# Nanobody substitutions against a Cdc6 C-terminal domain-containing protein

The target was a Cdc6 C-terminal domain-containing protein.

Target sequence: MDAIKLKRYVIMELIEKKAGDMQNPKVAVPHSEIILNELRTLPIHSKLVLCACIRLFSKDSSAKVTPMNVFTEYKKLVAKYNVNWLSIGKVTEHIKELEMLGFLKCTYPRMGRHQIRYVLIPEPFEIPRYIEVLREDFGKV

Starting nanobody, numbered sequentially: QVQLVESGGGLVQAGGSLRLSCAASGFTSNPRFMYWYRQAPGKEREWVAAIYKRSVRGEYADSVKGRFTISRDNAKNTVYLQMNSLKPEDTAVYYCYVYYDEEYWGQGTQVTVSA

The two are predicted to dock like this:
Amino acid sequence: MDAIKLKRYVIMELIEKKAGDMQNPKVAVPHSEIILNELRTLPIHSKLVLCACIRLFSKDSSAKVTPMNVFTEYKKLVAKYNVNWLSIGKVTEHIKELEMLGFLKCTYPRMGRHQIRYVLIPEPFEIPRYIEVLREDFGKV
Amino acid sequence: QVQLVESGGGLVQAGGSLRLSCAASGFTSNPRFMYWYRQAPGKEREWVAAIYKRSVRGEYADSVKGRFTISRDNAKNTVYLQMNSLKPEDTAVYYCYVYYDEEYWGQGTQVTVSA
Repeated sequence: MDAIKLKRYVIMELIEKKAGDMQNPKVAVPHSEIILNELRTLPIHSKLVLCACIRLFSKDSSAKVTPMNVFTEYKKLVAKYNVNWLSIGKVTEHIKELEMLGFLKCTYPRMGRHQIRYVLIPEPFEIPRYIEVLREDFGKV
Repeated sequence: QVQLVESGGGLVQAGGSLRLSCAASGFTSNPRFMYWYRQAPGKEREWVAAIYKRSVRGEYADSVKGRFTISRDNAKNTVYLQMNSLKPEDTAVYYCYVYYDEEYWGQGTQVTVSA
């Protein structure tokens, strides 16, 4: 938790500094480079969870994505890469970690008496850049 | 079988206009995002524009903002790039890109802008 909060703080500071340096782009570190470098350091299962989210978010334009949807897709990816899969509880922890780092966002709309958790990607035009990094570990994602 | 087919490239003088098209086929449903990239000789491929299925607005790289307009015809599963006020630095191969279940790239269409 504290290490994740620190990493998020560092990412936000680098994003803020990049925004200030956009007035002189020759000296600015590209926003995507900062984000890509932080993504490279994540644990393999965090990266697989992000892959699952990207796949679901990219192809089903009308459906909402839930943690159970993410878990189901994650299991397909884990099987593809011959890696031992984690429990849904551990996958949910990785979803929270990715949200704290800014790669995902969760919303909690109410549906009658129930509160439902949905997962989305807050910067969807960054998806191809995320895929570029994930390809380094997994090949075709 | 998924296919992305670009068309509309060519030679044009600076200040001119071109309209690129990318016809997408073979997807089970319309992709949520469709993108244009370009690659100039000796440079890395760079993002140009993106459009979302449910959005009437596109997103643009700063270098083309105000000059290029991306649009989408969901019935034809086709994305367009209207390029106005073209500059020599817009010279590149333009690629259609979709991420759906994996990455898909078109073959590209050459745009050449002469001084």

All structures and outcomes were computed rather than measured, with each effect taken from a comparison of modelled interfaces.

## 1. R32→P + Y97→R + E103→L

Binder R32 lay against target F57, S58 and S61, with hydrogen bonds to the backbone of F57 and S58. Binder Y97 rested on target P128, and binder E103 met target I131 and formed a salt bridge with R135. The variant was a poorer predicted binder than the starting design and could not be placed reliably. Proline lacks a backbone NH and may have disturbed the pairing with S58.

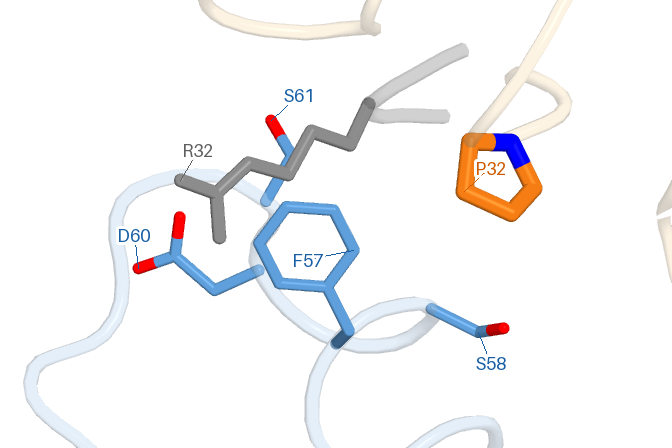
R32→P beside target F57, S58, D60 and S61, with the old side chain gray, the new one orange and target residues blue. Each close-up shows one of several predicted models, with close polar atoms joined by dashes; the discussion ignores those that don't recur across predictions.

## 2. Y52→N + E102→D + E103→S

Binder Y52 grazed target F125, E102 grazed target K140 and V141, and E103 held its contacts with target I131 and R135. Predicted affinity was higher, and this variant became the incumbent. D102 settled against K140, N52 had no stable partner, and S103 only brushed I131. The salt bridge from position 103 was evidently dispensable, although the source of the gain was not isolated.

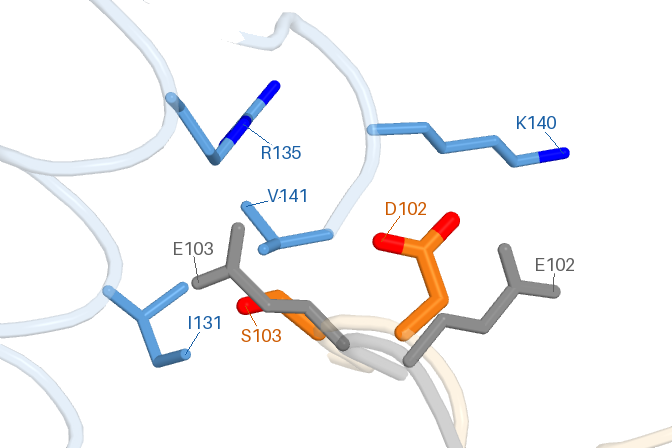
E102→D + E103→S near target I131, R135, K140 and V141.

## 3. K53→N + Y99→T

Binder K53 touched target S61. In CDR3, Y99 lay among target I54, R55, S58, I131 and V141 and hydrogen-bonded to the V141 backbone. The variant was expected to be a much weaker binder, and its placement was uncertain. Threonine was probably too short to fill this largely hydrophobic site.

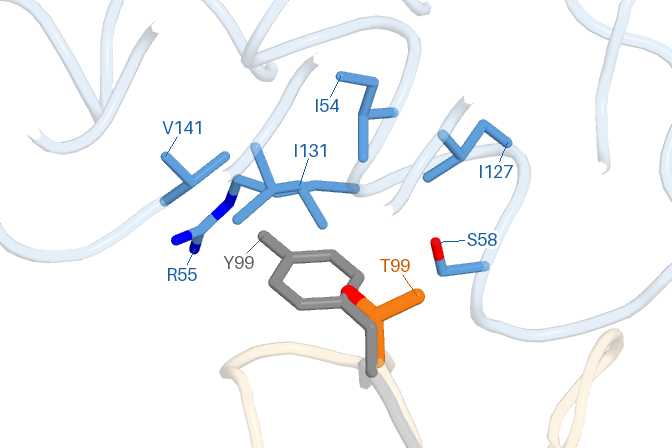
Y99→T among target I54, R55, S58, I127, I131 and V141.

## 4. Y35→F + Y97→V

Both binder tyrosines contacted target P128, and Y35 also touched F125 and hydrogen-bonded to the P124 backbone. Predicted affinity was far lower, with no dependable binding geometry. Phenylalanine lacks the hydroxyl for that bond, and valine offers no ring to lay against proline, so either change could have been responsible.

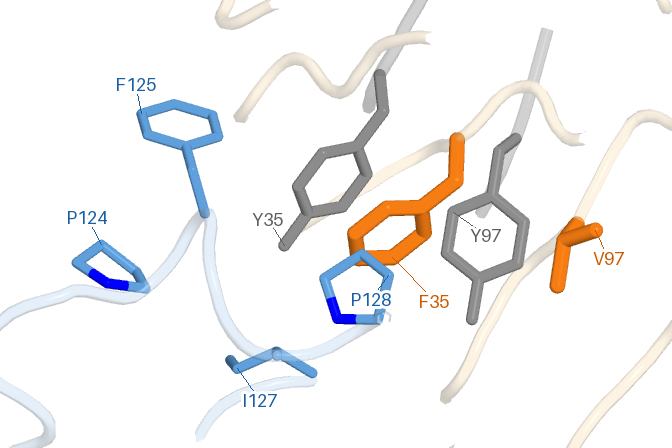
Y35→F + Y97→V near target P124, F125, I127 and P128.

## 5. F33→H + Y35→A + D102→E

Binder F33 sat against target F57, P124 and I127, Y35 against target P124, F125 and P128, and D102 against target K140. The variant was far inferior by the score and was not reliably docked. The starting design had tolerated E102, so reduced hydrophobic coverage at 33 and 35 was the likelier cause.

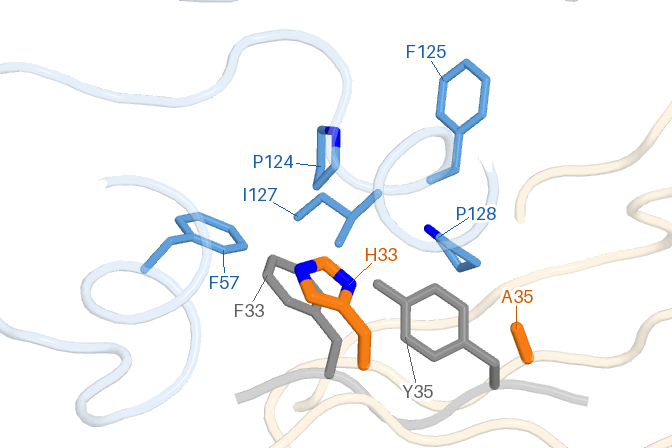
F33→H + Y35→A near target F57, P124, F125, I127 and P128.

## 6. S29→K + N52→T

Binder S29 had marginal contact with target K59, and N52 had no steady partner. Predicted affinity was lower than the incumbent's. K29 formed a salt bridge with target D60, while T52 remained unengaged. These contacts did not explain the decline, but an added ion pair was no guarantee of improvement.

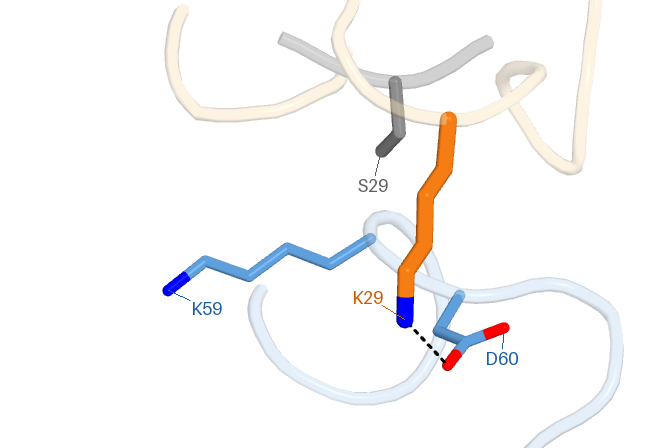
S29→K beside target K59 and D60.

## 7. Y35→L + K53→Q

Binder Y35 bonded to the target P124 backbone and covered F125 and P128, while K53 met target S61. This was a much poorer predicted binder, with an unresolved orientation. Leucine is hydrophobic but has neither ring nor hydroxyl, suggesting that hydrophobicity alone may not suffice at 35.

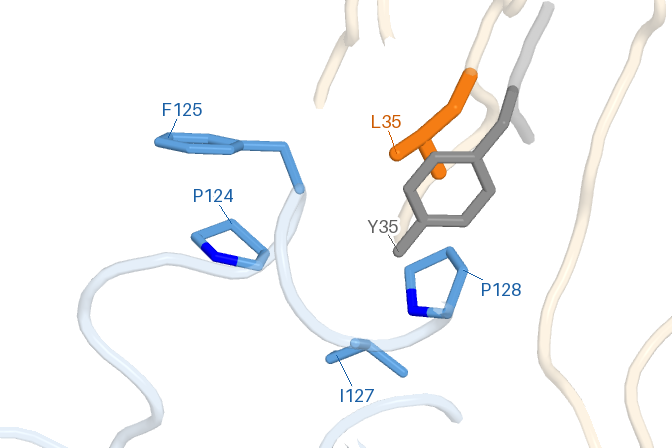
Y35→L near target P124, F125, I127 and P128.

## 8. R32→Y + D102→N

Binder R32 ran along target F57, S58 and S61, and D102 adjoined target K140. Much weaker binding was expected, and the complex was poorly defined. A rigid ring may have fitted less well than flexible arginine, and asparagine removed a negative charge beside a target lysine.

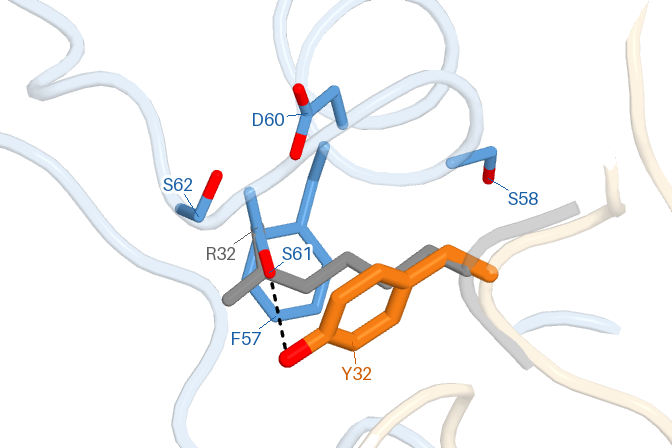
R32→Y beside target F57, S58, D60, S61 and S62.

## 9. R32→G + Y35→F + Y97→Q

Binder R32 paired with the target S58 backbone, Y35 bonded to that of P124, and Y97 covered P128. Predicted affinity was much lower, and no trustworthy arrangement emerged. Losing a side chain, a hydroxyl and a ring together probably weakened both contact patches.

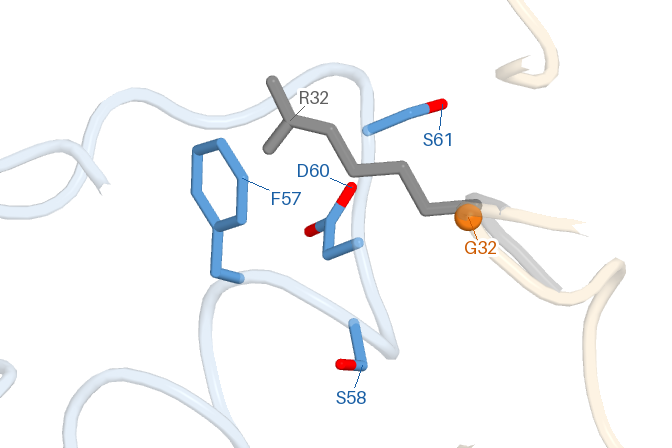
R32→G, overlaid on the incumbent's pose, with target F57, S58, D60 and S61.

## 10. Y35→E + Y97→M + D101→F

Binder Y35 and Y97 shared target P128, while D101 lightly touched target R55, K59 and V141. By the score the variant was far inferior, and its position on the target was doubtful. A carboxylate at 35 was probably ill suited to the nonpolar surface of target F125 and P128.

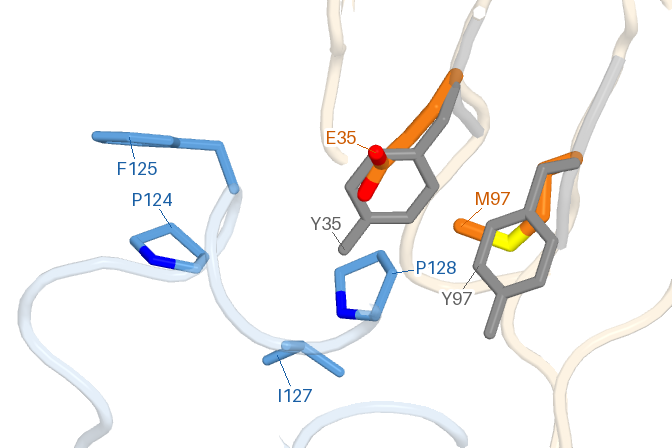
Y35→E + Y97→M, overlaid on the incumbent's pose, with target P124, F125, I127 and P128.

## 11. A50→W + K53→E

In CDR2, binder A50 scarcely reached target F125, and K53 leaned on target S61. The variant was a far better predicted binder and became the incumbent. W50 lay against target P124 and F125, while E53 kept the S61 contact and added a hydrogen bond to it. The indole plausibly covered nonpolar surface beyond alanine's reach, and the carboxylate suited a serine partner, but their contributions were not separated.

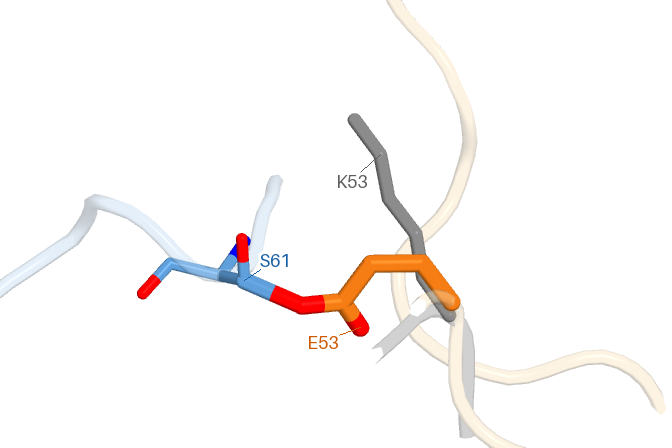
K53→E beside target S61.

## 12. F33→M + D101→Y

Binder F33 contacted target F57, P124 and I127, and D101 made a backbone hydrogen bond with target R55. The variant was expected to be a weaker binder. M33 kept F57 and I127 but exchanged P124 for S58, and Y101 lay against target R55 and K59. Binder R32 gained target K59 but lost S61 and its backbone pairing with S58, and binder Y100 lost K59. These disruptions probably outweighed the new contacts.

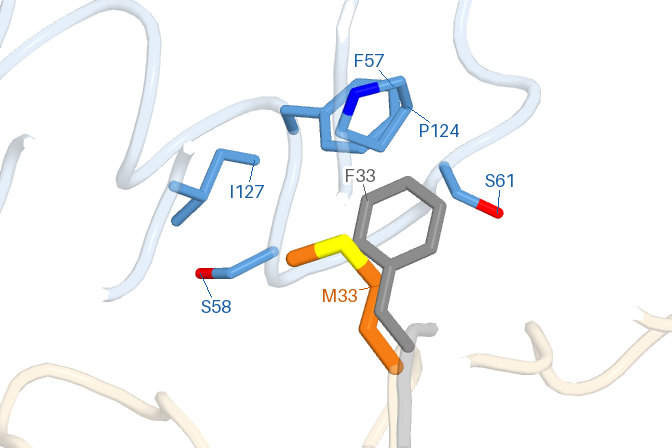
F33→M near target F57, S58, S61, P124 and I127.

## 13. Y35→L + R54→L + Y97→R

Binder Y35 engaged target P124, F125 and P128, R54 skimmed target S61, and Y97 met P128. Predicted affinity fell sharply, leaving no credible docking. Removal of both rings around P128 was a likelier cause than the peripheral change at 54.

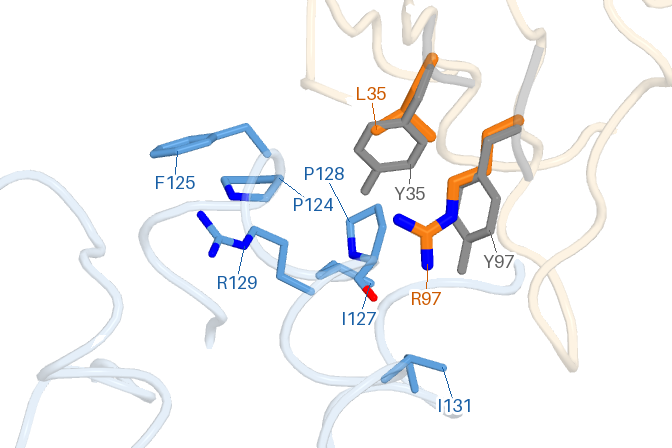
Y35→L + Y97→R, overlaid on the incumbent's pose, with target P124, F125, I127, P128, R129 and I131.

## 14. R32→E + Y35→H

Binder R32 bonded to the backbone of target F57 and S58, and Y35 to that of P124. The result was a much poorer predicted binder whose placement was unreliable. Glutamate may have been repelled by nearby target D60, and histidine may have been too short to reproduce the tyrosine's bond.

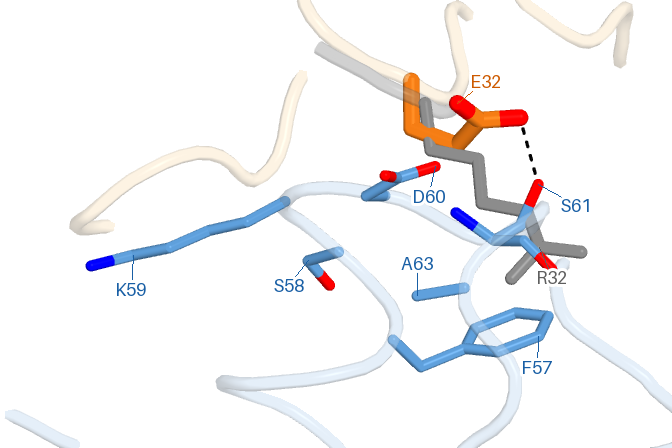
R32→E beside target F57, S58, K59, D60, S61 and A63.

## 15. R32→T + Y97→M

Binder R32 contacted target F57, S58 and S61, and Y97 rested on target P128. The variant was far inferior by the score.

T32 hydrogen-bonded to the backbone of target S58, K59 and S61 but lost F57, and M97 left P128 and only grazed target I131. Binder Y35 lost F125 and its bond to P124, and binder Y37 lost P128. Binder W50 gained P128, D102 a salt bridge with target K80, and S103 a bond to the target V141 backbone. The new polar contacts apparently did not compensate for the disturbed aromatic packing.

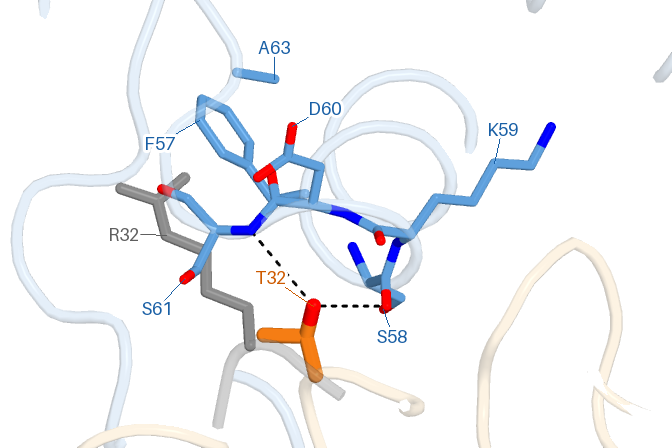
R32→T beside target F57, S58, K59, D60, S61 and A63.

## 16. P31→S + Y35→R

Binder P31 made slight contact with target S58, and Y35 occupied the target P124, F125 and P128 patch. The variant was expected to bind much more weakly and had no well-defined pose. Arginine probably brought an unwelcome charge to a nonpolar site, and serine may also have loosened CDR1.

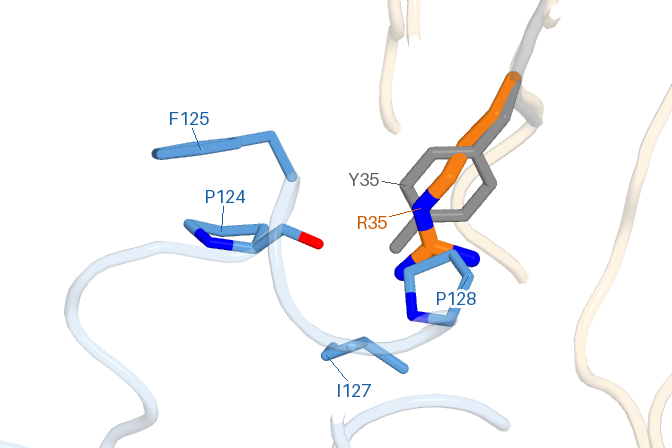
Y35→R, overlaid on the incumbent's pose, with target P124, F125, I127 and P128.

## 17. E53→D + R54→N

Binder E53 hydrogen-bonded to target S61, which binder R54 only brushed. Predicted affinity was higher, making this variant the incumbent. D53 kept a bond to S61 and added one to its backbone, while N54 had no lasting contact. Binder Y35 lost target F125, and D102 lost a salt bridge with target K140. The shorter carboxylate may have fitted the target loop better, though the change at 54 could have contributed.

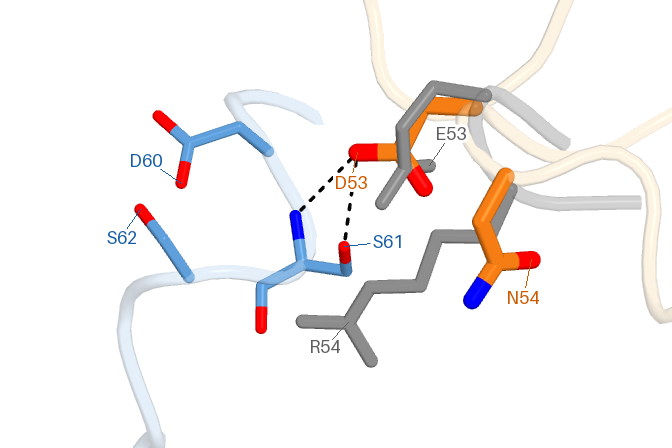
E53→D + R54→N near target D60, S61 and S62.

## 18. E59→Y + D102→W

Binder E59 lay close to the like-charged target E123, and D102 formed a salt bridge with target R135 and touched K140. The variant was inferior to the incumbent by the score. Y59 found no steady partner, and W102 lay against target K80, K140 and V141 without the salt bridge. Added bulk and relief of the repulsion apparently did not offset that loss.

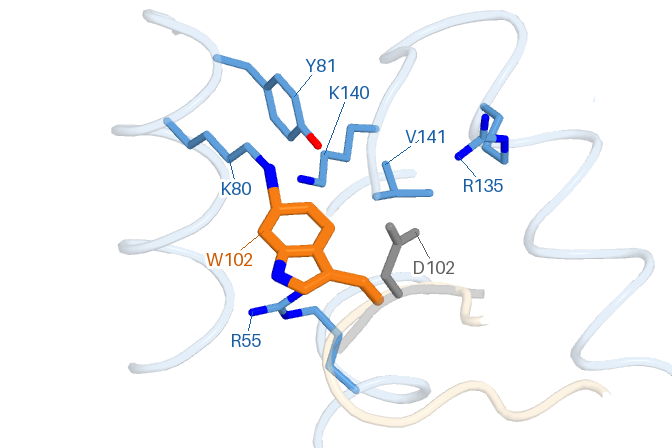
D102→W near target R55, K80, Y81, R135, K140 and V141.

## Final design and target preferences

Variant 17 was the best overall and a far better predicted binder than the start, with a confidently modelled interface. It carried A50→W + Y52→N + K53→D + R54→N + E102→D + E103→S.

Final sequence: QVQLVESGGGLVQAGGSLRLSCAASGFTSNPRFMYWYRQAPGKEREWVAWINDNSVRGEYADSVKGRFTISRDNAKNTVYLQMNSLKPEDTAVYYCYVYYDDSYWGQGTQVTVSA

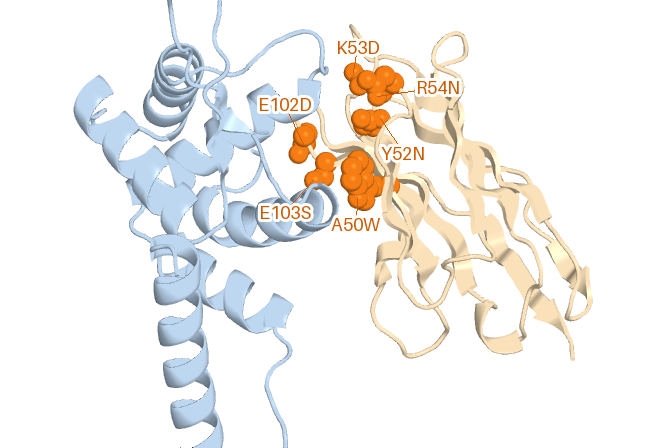
The final complex, with the target pale blue, the binder pale orange and side chains that differ from the start as orange spheres.

Because substitutions were always combined, preferences at single positions were inferences. The predictions favored aromatic coverage of target P124, F125, I127 and P128 by binder F33, Y35, W50 and Y97, supported by framework Y37 and W47. Tyrosine at 35 also supplied a hydrogen bond to the P124 backbone. On the target's I54 to K59 helix, they favored binder R32 along F57 and S58, Y99 spanning I54, I131 and V141, Y100 against K59, and the backbone bond from D101 to R55. At the edges, they favored aspartate at binder 53 for target S61 and at binder 102 for target R135 and K140.

The predictions disfavored every variant that replaced binder R32, F33, Y35, Y97 or Y99, as well as those with bulky rings at 101 or 102. They gave no support to trading the aromatic contacts for extra polar ones.